Mutating a minibinder against a DUF4177 domain-containing protein

The target was a DUF4177 domain-containing protein from Larkinella.

Target sequence: MMKILSTLFFLFVLTTNATAQLMVNRVDVNSLDVQYCQLVGEYRTWGTKAKVYIDYGQANFQRAAYWELRGIDSLGNYTKRFNTVMQAVNYVEKTGWEVVSFQIMQAPRRSYNRFIYLMRKKQRP

Starting binder sequence: MDLIKLTELLDQMDGTTDPKTAFMYYRQIKQLLNDNGFGEVAEAFAEEMEGYMDFEELEKEANN

All structures and binding effects here were predicted by computation, and none was measured.

The first trial was E48F, and the bottom line was much poorer predicted binding. Binder E48, in helix 3, had made a salt bridge and a backbone hydrogen bond with K51 on a target strand. With phenylalanine there, the binder could not be placed reliably. An aromatic ring cannot supply the negative charge that paired with the lysine, which probably explains the loss.

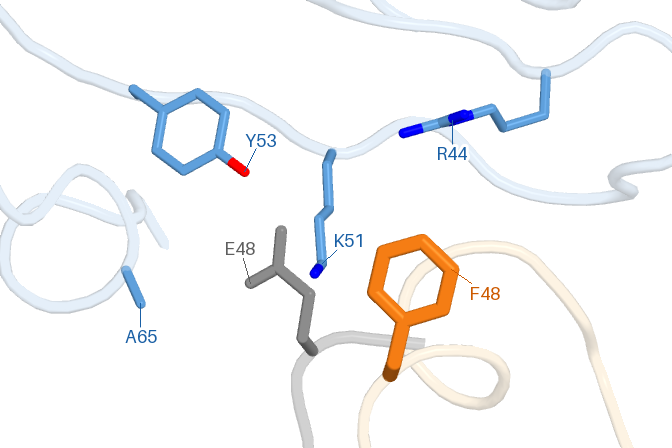
E48F near target R44, K51, Y53 and A65, with the old side chain gray, the new one orange and target residues blue. Each close-up shows one of several predicted models, with close polar atoms joined by dashes; some don't hold up in repeat predictions, and the text doesn't count them.

With Y52H, the computed affinity was far lower than that of the working design, still the starting sequence. Binder Y52, also in helix 3, had hydrogen-bonded to target E42 and nestled against E42, R44, W46 and K51, while its backbone bonded to that of target T48 and K49. The variant gave no trustworthy complex. Histidine is smaller and more polar, so it likely could neither fill that space nor reach the glutamate.

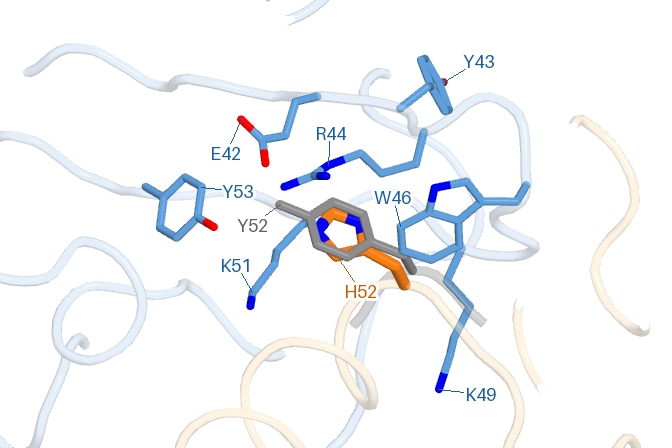
Y52H among target E42, R44, W46, K49 and K51.

Next came G51A, which was predicted to help binding. The glycine in binder helix 3 had only grazed target K49, A50, K51 and R81, whereas alanine rested against K51 and R81. Its methyl group plausibly filled a small gap beside these long side chains, and alanine also favors a helix more than glycine does. G51A entered the working design.

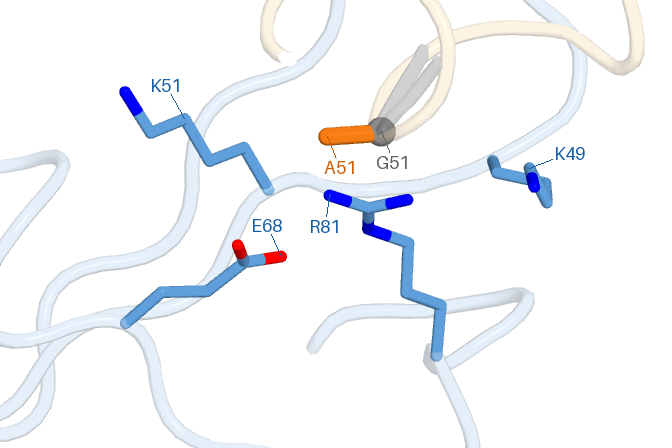
G51A beside target K49, K51, E68 and R81.

Introducing D14Q gave much looser binding in the model. Binder D14, in helix 1, had formed a salt bridge with target R44 and leaned on R110, both loop residues. No dependable pose emerged for the glutamine variant. An amide can still make hydrogen bonds, but a longer, neutral side chain was presumably a poor substitute for an acid beside these arginines.

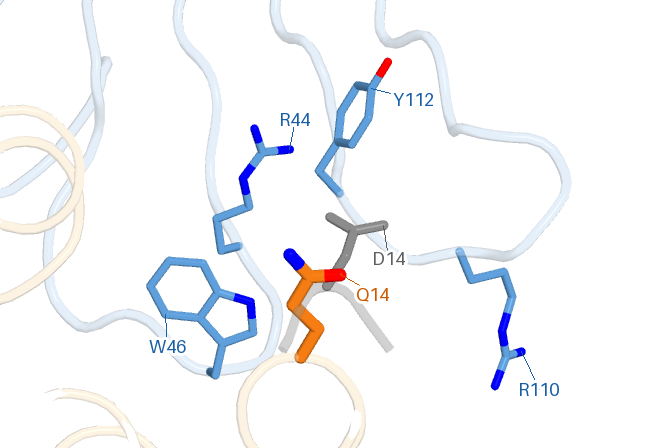
D14Q near target R44, W46, R110 and Y112.

The computed result for A22L was far weaker binding. Binder A22, in helix 2, had sat against target W46, and with leucine the position of the binder became uncertain. Extra hydrophobic surface can be useful next to a tryptophan, but here there may have been room for little more than a methyl group.

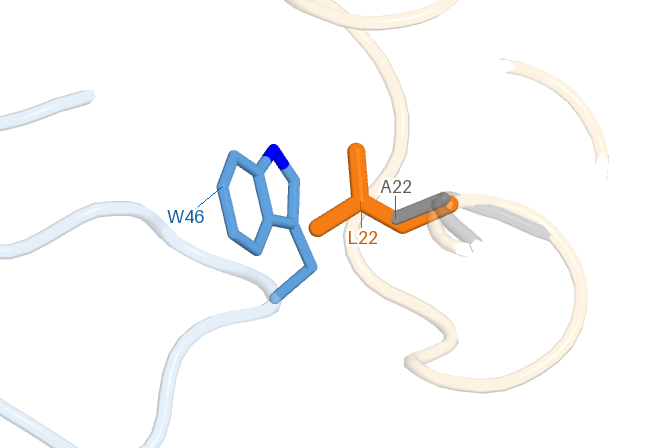
A22L next to target W46, with the variant laid onto the earlier design's pose.

Carrying F55R, the binder was expected to bind much worse than the working design. Binder F55, in helix 4, had been another partner of target W46, and the arginine variant had no convincing bound arrangement. The likely cost was exchanging a nonpolar ring, well suited to tryptophan, for a charged group that prefers water.

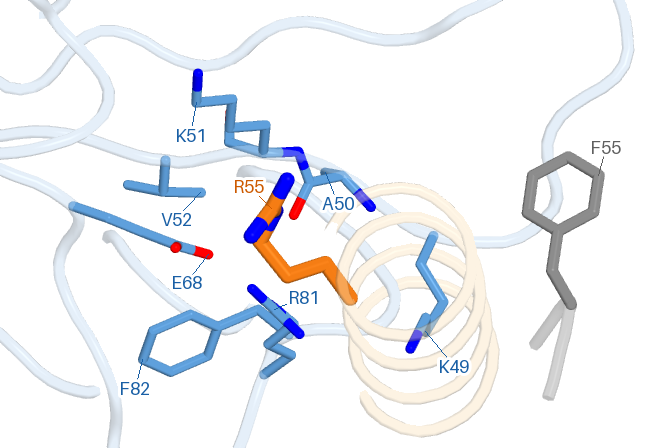
F55R near target K49, K51, E68 and R81, with the variant laid onto the earlier design's pose.

For F55E, the bottom line was far poorer predicted binding. The glutamate gave up the contact with target W46 and merely brushed R81. Elsewhere, binder M13 lost its backbone hydrogen bond to W46, and binder E47 lost both its salt bridge to target R70 and its backbone bond to R81. Since either charge fared badly at position 55, the hydrophobic ring was probably what mattered.

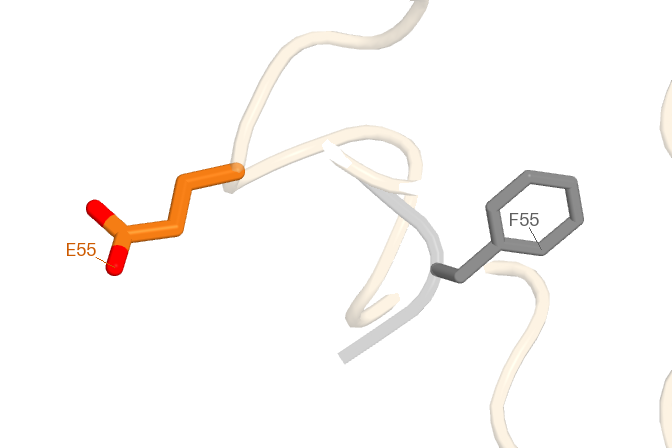
F55E with the old binder laid onto the new pose, and no target residue close enough to draw.

The D14S variant's affinity appeared much lower in the prediction. In place of the aspartate that paired with target R44 and touched R110, it had a small neutral side chain, and no credible complex resulted. With both a longer and a smaller polar replacement doing poorly, the missing negative charge was the simplest common explanation.

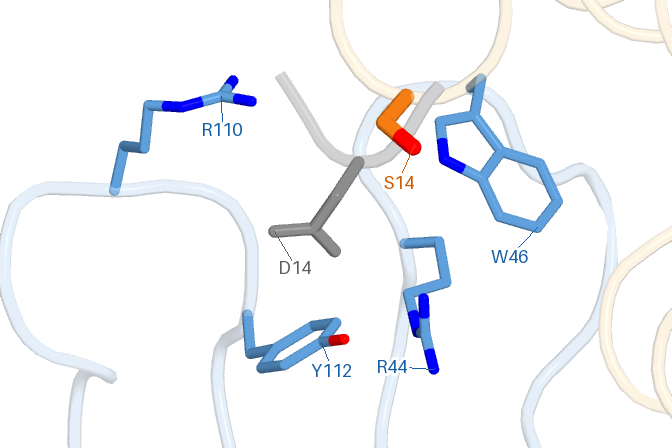
D14S near target R44, W46, R110 and Y112.

Then came E48D, which helped binding according to the model. Binder E48 had lain against target K51 and formed a salt bridge with it, and aspartate kept the salt bridge without that packing. The contacts alone did not explain the gain, though a shorter side chain may give up less freedom on binding. Together with E48F, this suggested that the position needed an acid more than bulk. E48D joined G51A in the working design.

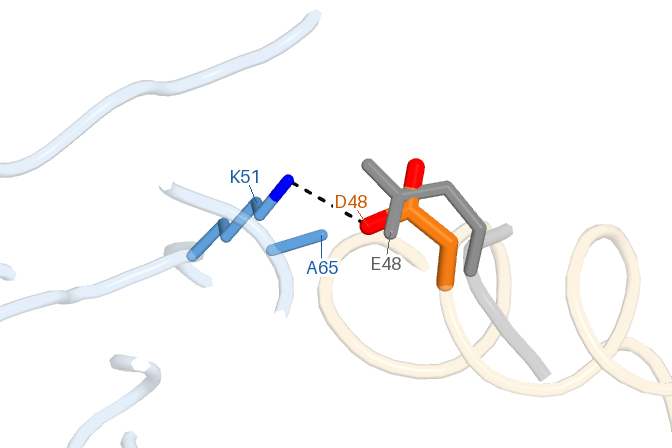
E48D near target K51 and A65.

When E47D was introduced, predicted binding held about steady. Binder E47, in helix 3, had a salt bridge to target R70 and a backbone hydrogen bond to R81. Aspartate kept these and added a salt bridge to R81, but binder D14 lost a backbone hydrogen bond to target S111. The gain and loss may have offset each other, and the working design kept E47.

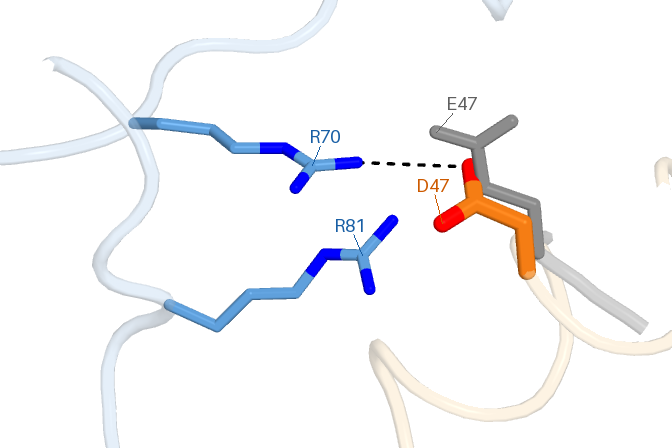
E47D beside target R70 and R81.

For E50R, the computation gave much weaker binding. Position 50, in binder helix 3, kept its backbone hydrogen bond to target K49, but binder D54 lost its salt bridge to that lysine. Putting a positive charge near target K49 and R81 may have disturbed the pairing. A preserved backbone contact was no guarantee that the side chain was free to vary.

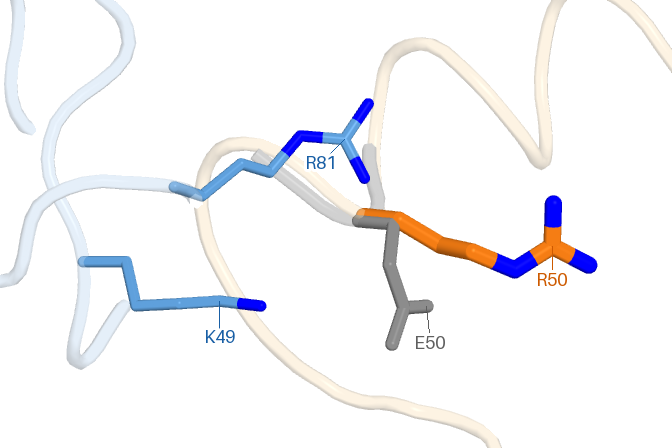
E50R near target K49 and R81.

With A62L, the binder was modelled as binding far worse than the working design. Neither residue at this helix 4 position made a steady target contact. Binder P19 gained a contact with target T48, while binder M13, T17 and M53 lost their packing against target W46, T45 and G47, respectively. The effect seemed indirect, perhaps a shift in the binder's helices, but the contacts did not reveal its cause.

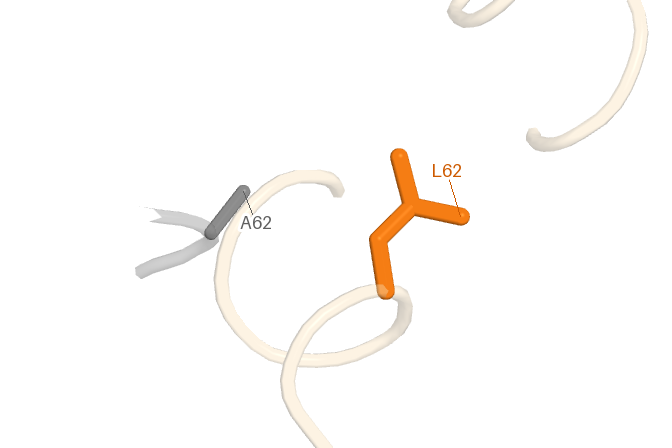
A62L with the old binder laid onto the new pose, and no target residue close enough to draw.

The bottom line on T17F+A51D was a large drop in predicted binding. Binder T17, in a loop, had touched target T45, and binder A51 had fitted against target K51 and R81. The double mutant could not be positioned with confidence. The ring may have been too bulky, or the aspartate may have suited a snug helical site poorly despite the nearby positive charges. Neither mutation was tested alone, so the blame could not be assigned.

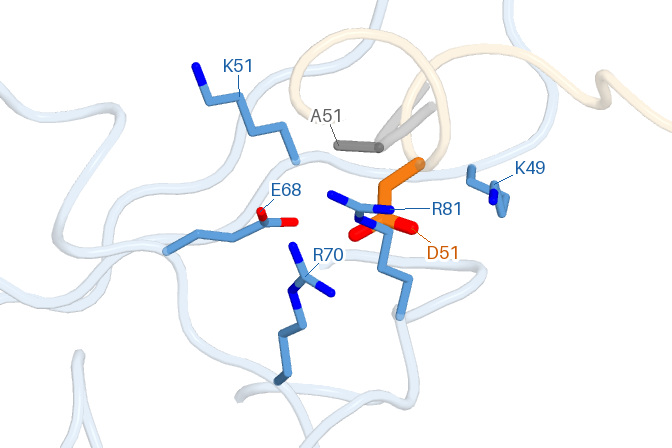
A51D near target K49, K51, R70 and R81, with the variant laid onto the earlier design's pose.

For G15F+E50S, the computed affinity was lower than that of the working design. Binder G15, in helix 1, had hardly reached target S111, whereas phenylalanine lay against target R109 and R110. Serine at binder position 50 kept the backbone bond to target K49 and added hydrogen bonding to R81. These new contacts did not account for the decline. As with E50R, an acid had been removed near a positive surface, but G15F could equally have been responsible.

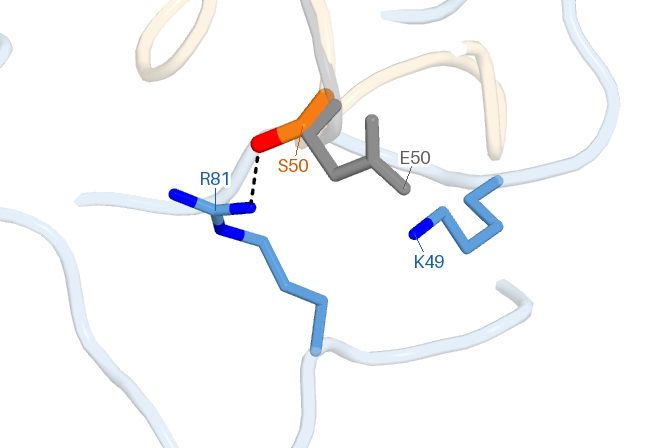
E50S near target K49 and R81.

The next mutation was D54E, and it was predicted to hurt binding badly. Binder D54, in the loop before helix 4, had formed a salt bridge with target K49. Glutamate preserved the charge, yet no reliable complex was found. The extra methylene may have misplaced the carboxylate, or the loop may have depended on aspartate for its shape.

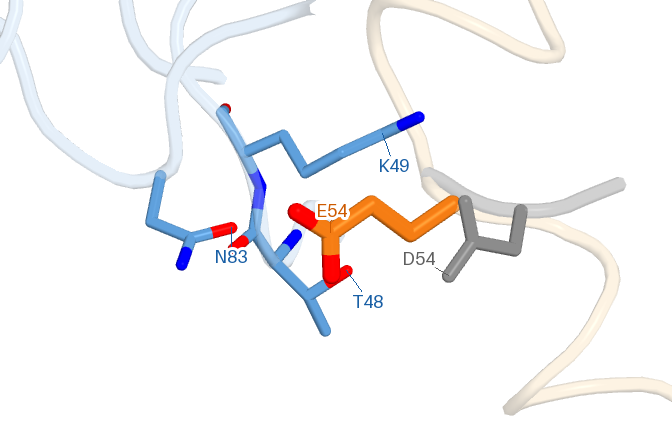
D54E near target T48, K49 and N83, with the variant laid onto the earlier design's pose.

Introducing T16Q+E47Q left modelled binding roughly unchanged. Binder loop position 16 kept its backbone hydrogen bond to target T45. Glutamine at binder position 47 lost the salt bridge to target R70 but retained the backbone bond to R81. That salt bridge therefore looked dispensable, unless T16Q made up for it. Neither mutation was carried forward.

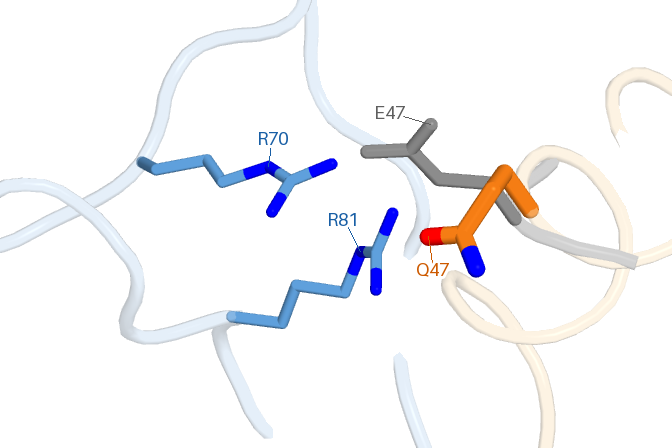
E47Q beside target R70 and R81.

The computed outcome for P19R+E47D was tighter binding. Binder P19, in helix 2, had simply rested on target W46. Arginine kept that contact and added hydrogen bonds to the backbone of target W46 and G47. Binder D47 again bridged to both target R70 and R81 and kept its backbone bond to R81. Because E47D alone had made little difference in the same background, the gain probably came from P19R, though the two may have cooperated. Both entered the working design.

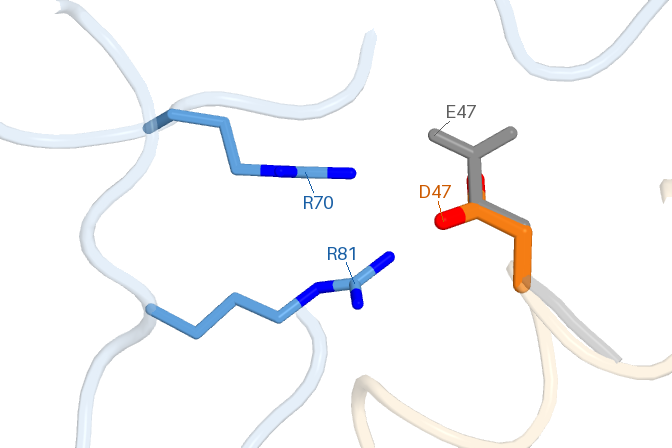
E47D beside target R70 and R81.

Carrying R19I, the binder was predicted to bind much worse than the working design. Isoleucine still touched target W46, but its side chain could not make arginine's hydrogen bonds to the backbone of W46 and G47. Binder Y52 gained a contact with target Y43, while binder D14 lost a hydrogen bond to the backbone of target S111. As the comparison with proline had suggested, arginine seemed to offer more than nonpolar contact by also reaching the target loop's backbone.

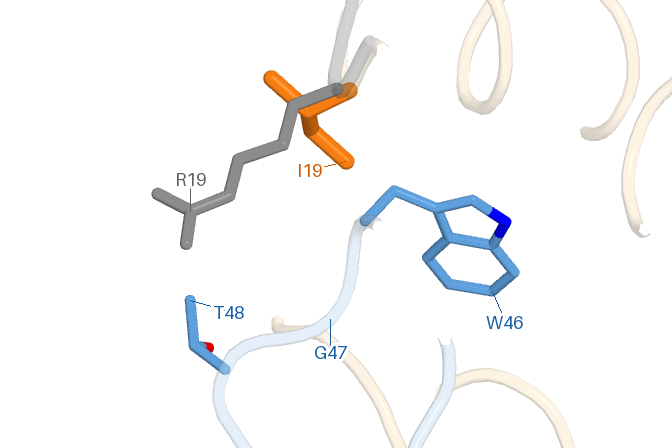
R19I near target W46, G47 and T48.

The bottom line on M49E was far poorer computed binding. Binder M49, in helix 3, had made only glancing contact with target R44 and W46, yet the glutamate variant yielded no dependable pose. Such light contact did not explain so large an effect. Methionine may have supported the binder's fold or the nonpolar surroundings of W46, where a charge would be costly.

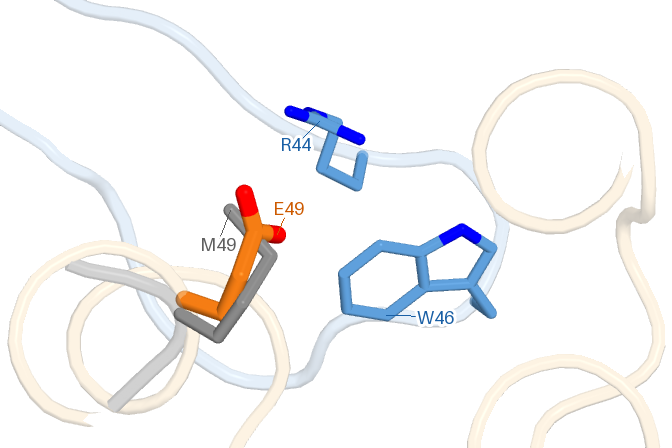
M49E near target R44 and W46, with the variant laid onto the earlier design's pose.

The best design overall carried P19R+E47D+E48D+G51A. It was predicted to bind far better than the starting design, and its interface was modelled with confidence.

Final binder sequence: MDLIKLTELLDQMDGTTDRKTAFMYYRQIKQLLNDNGFGEVAEAFADDMEAYMDFEELEKEANN

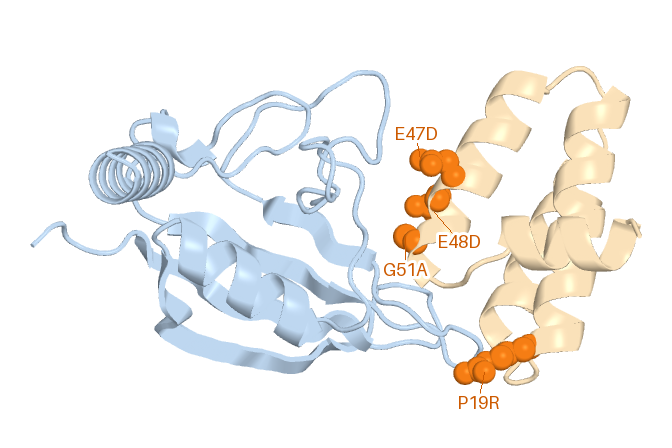
The whole final complex, with the target pale blue, the binder pale orange and the side chains that differ from the start as orange spheres.

The predictions favored a binder that wrapped target W46 and its loop using M13, R19, A22, Y52, M53 and F55. They preferred a small side chain at binder position 22, a hydrophobic ring at 55, tyrosine at 52 to reach target E42, and arginine at 19 to bond with the loop backbone. Around this center, they favored short acids facing the target's positive residues: binder D14 at R44, D48 at K51 and D54 at K49. Alanine suited binder position 51, against target K51 and R81, while position 47 appeared tolerant of glutamate, aspartate or glutamine.

The changes the predictions disfavored were charges at binder positions 49 and 55, a positive charge at 50, loss of the acid at 14 or 48, a longer acid at 54, and leucine in place of alanine at 22 or even at 62, away from the interface.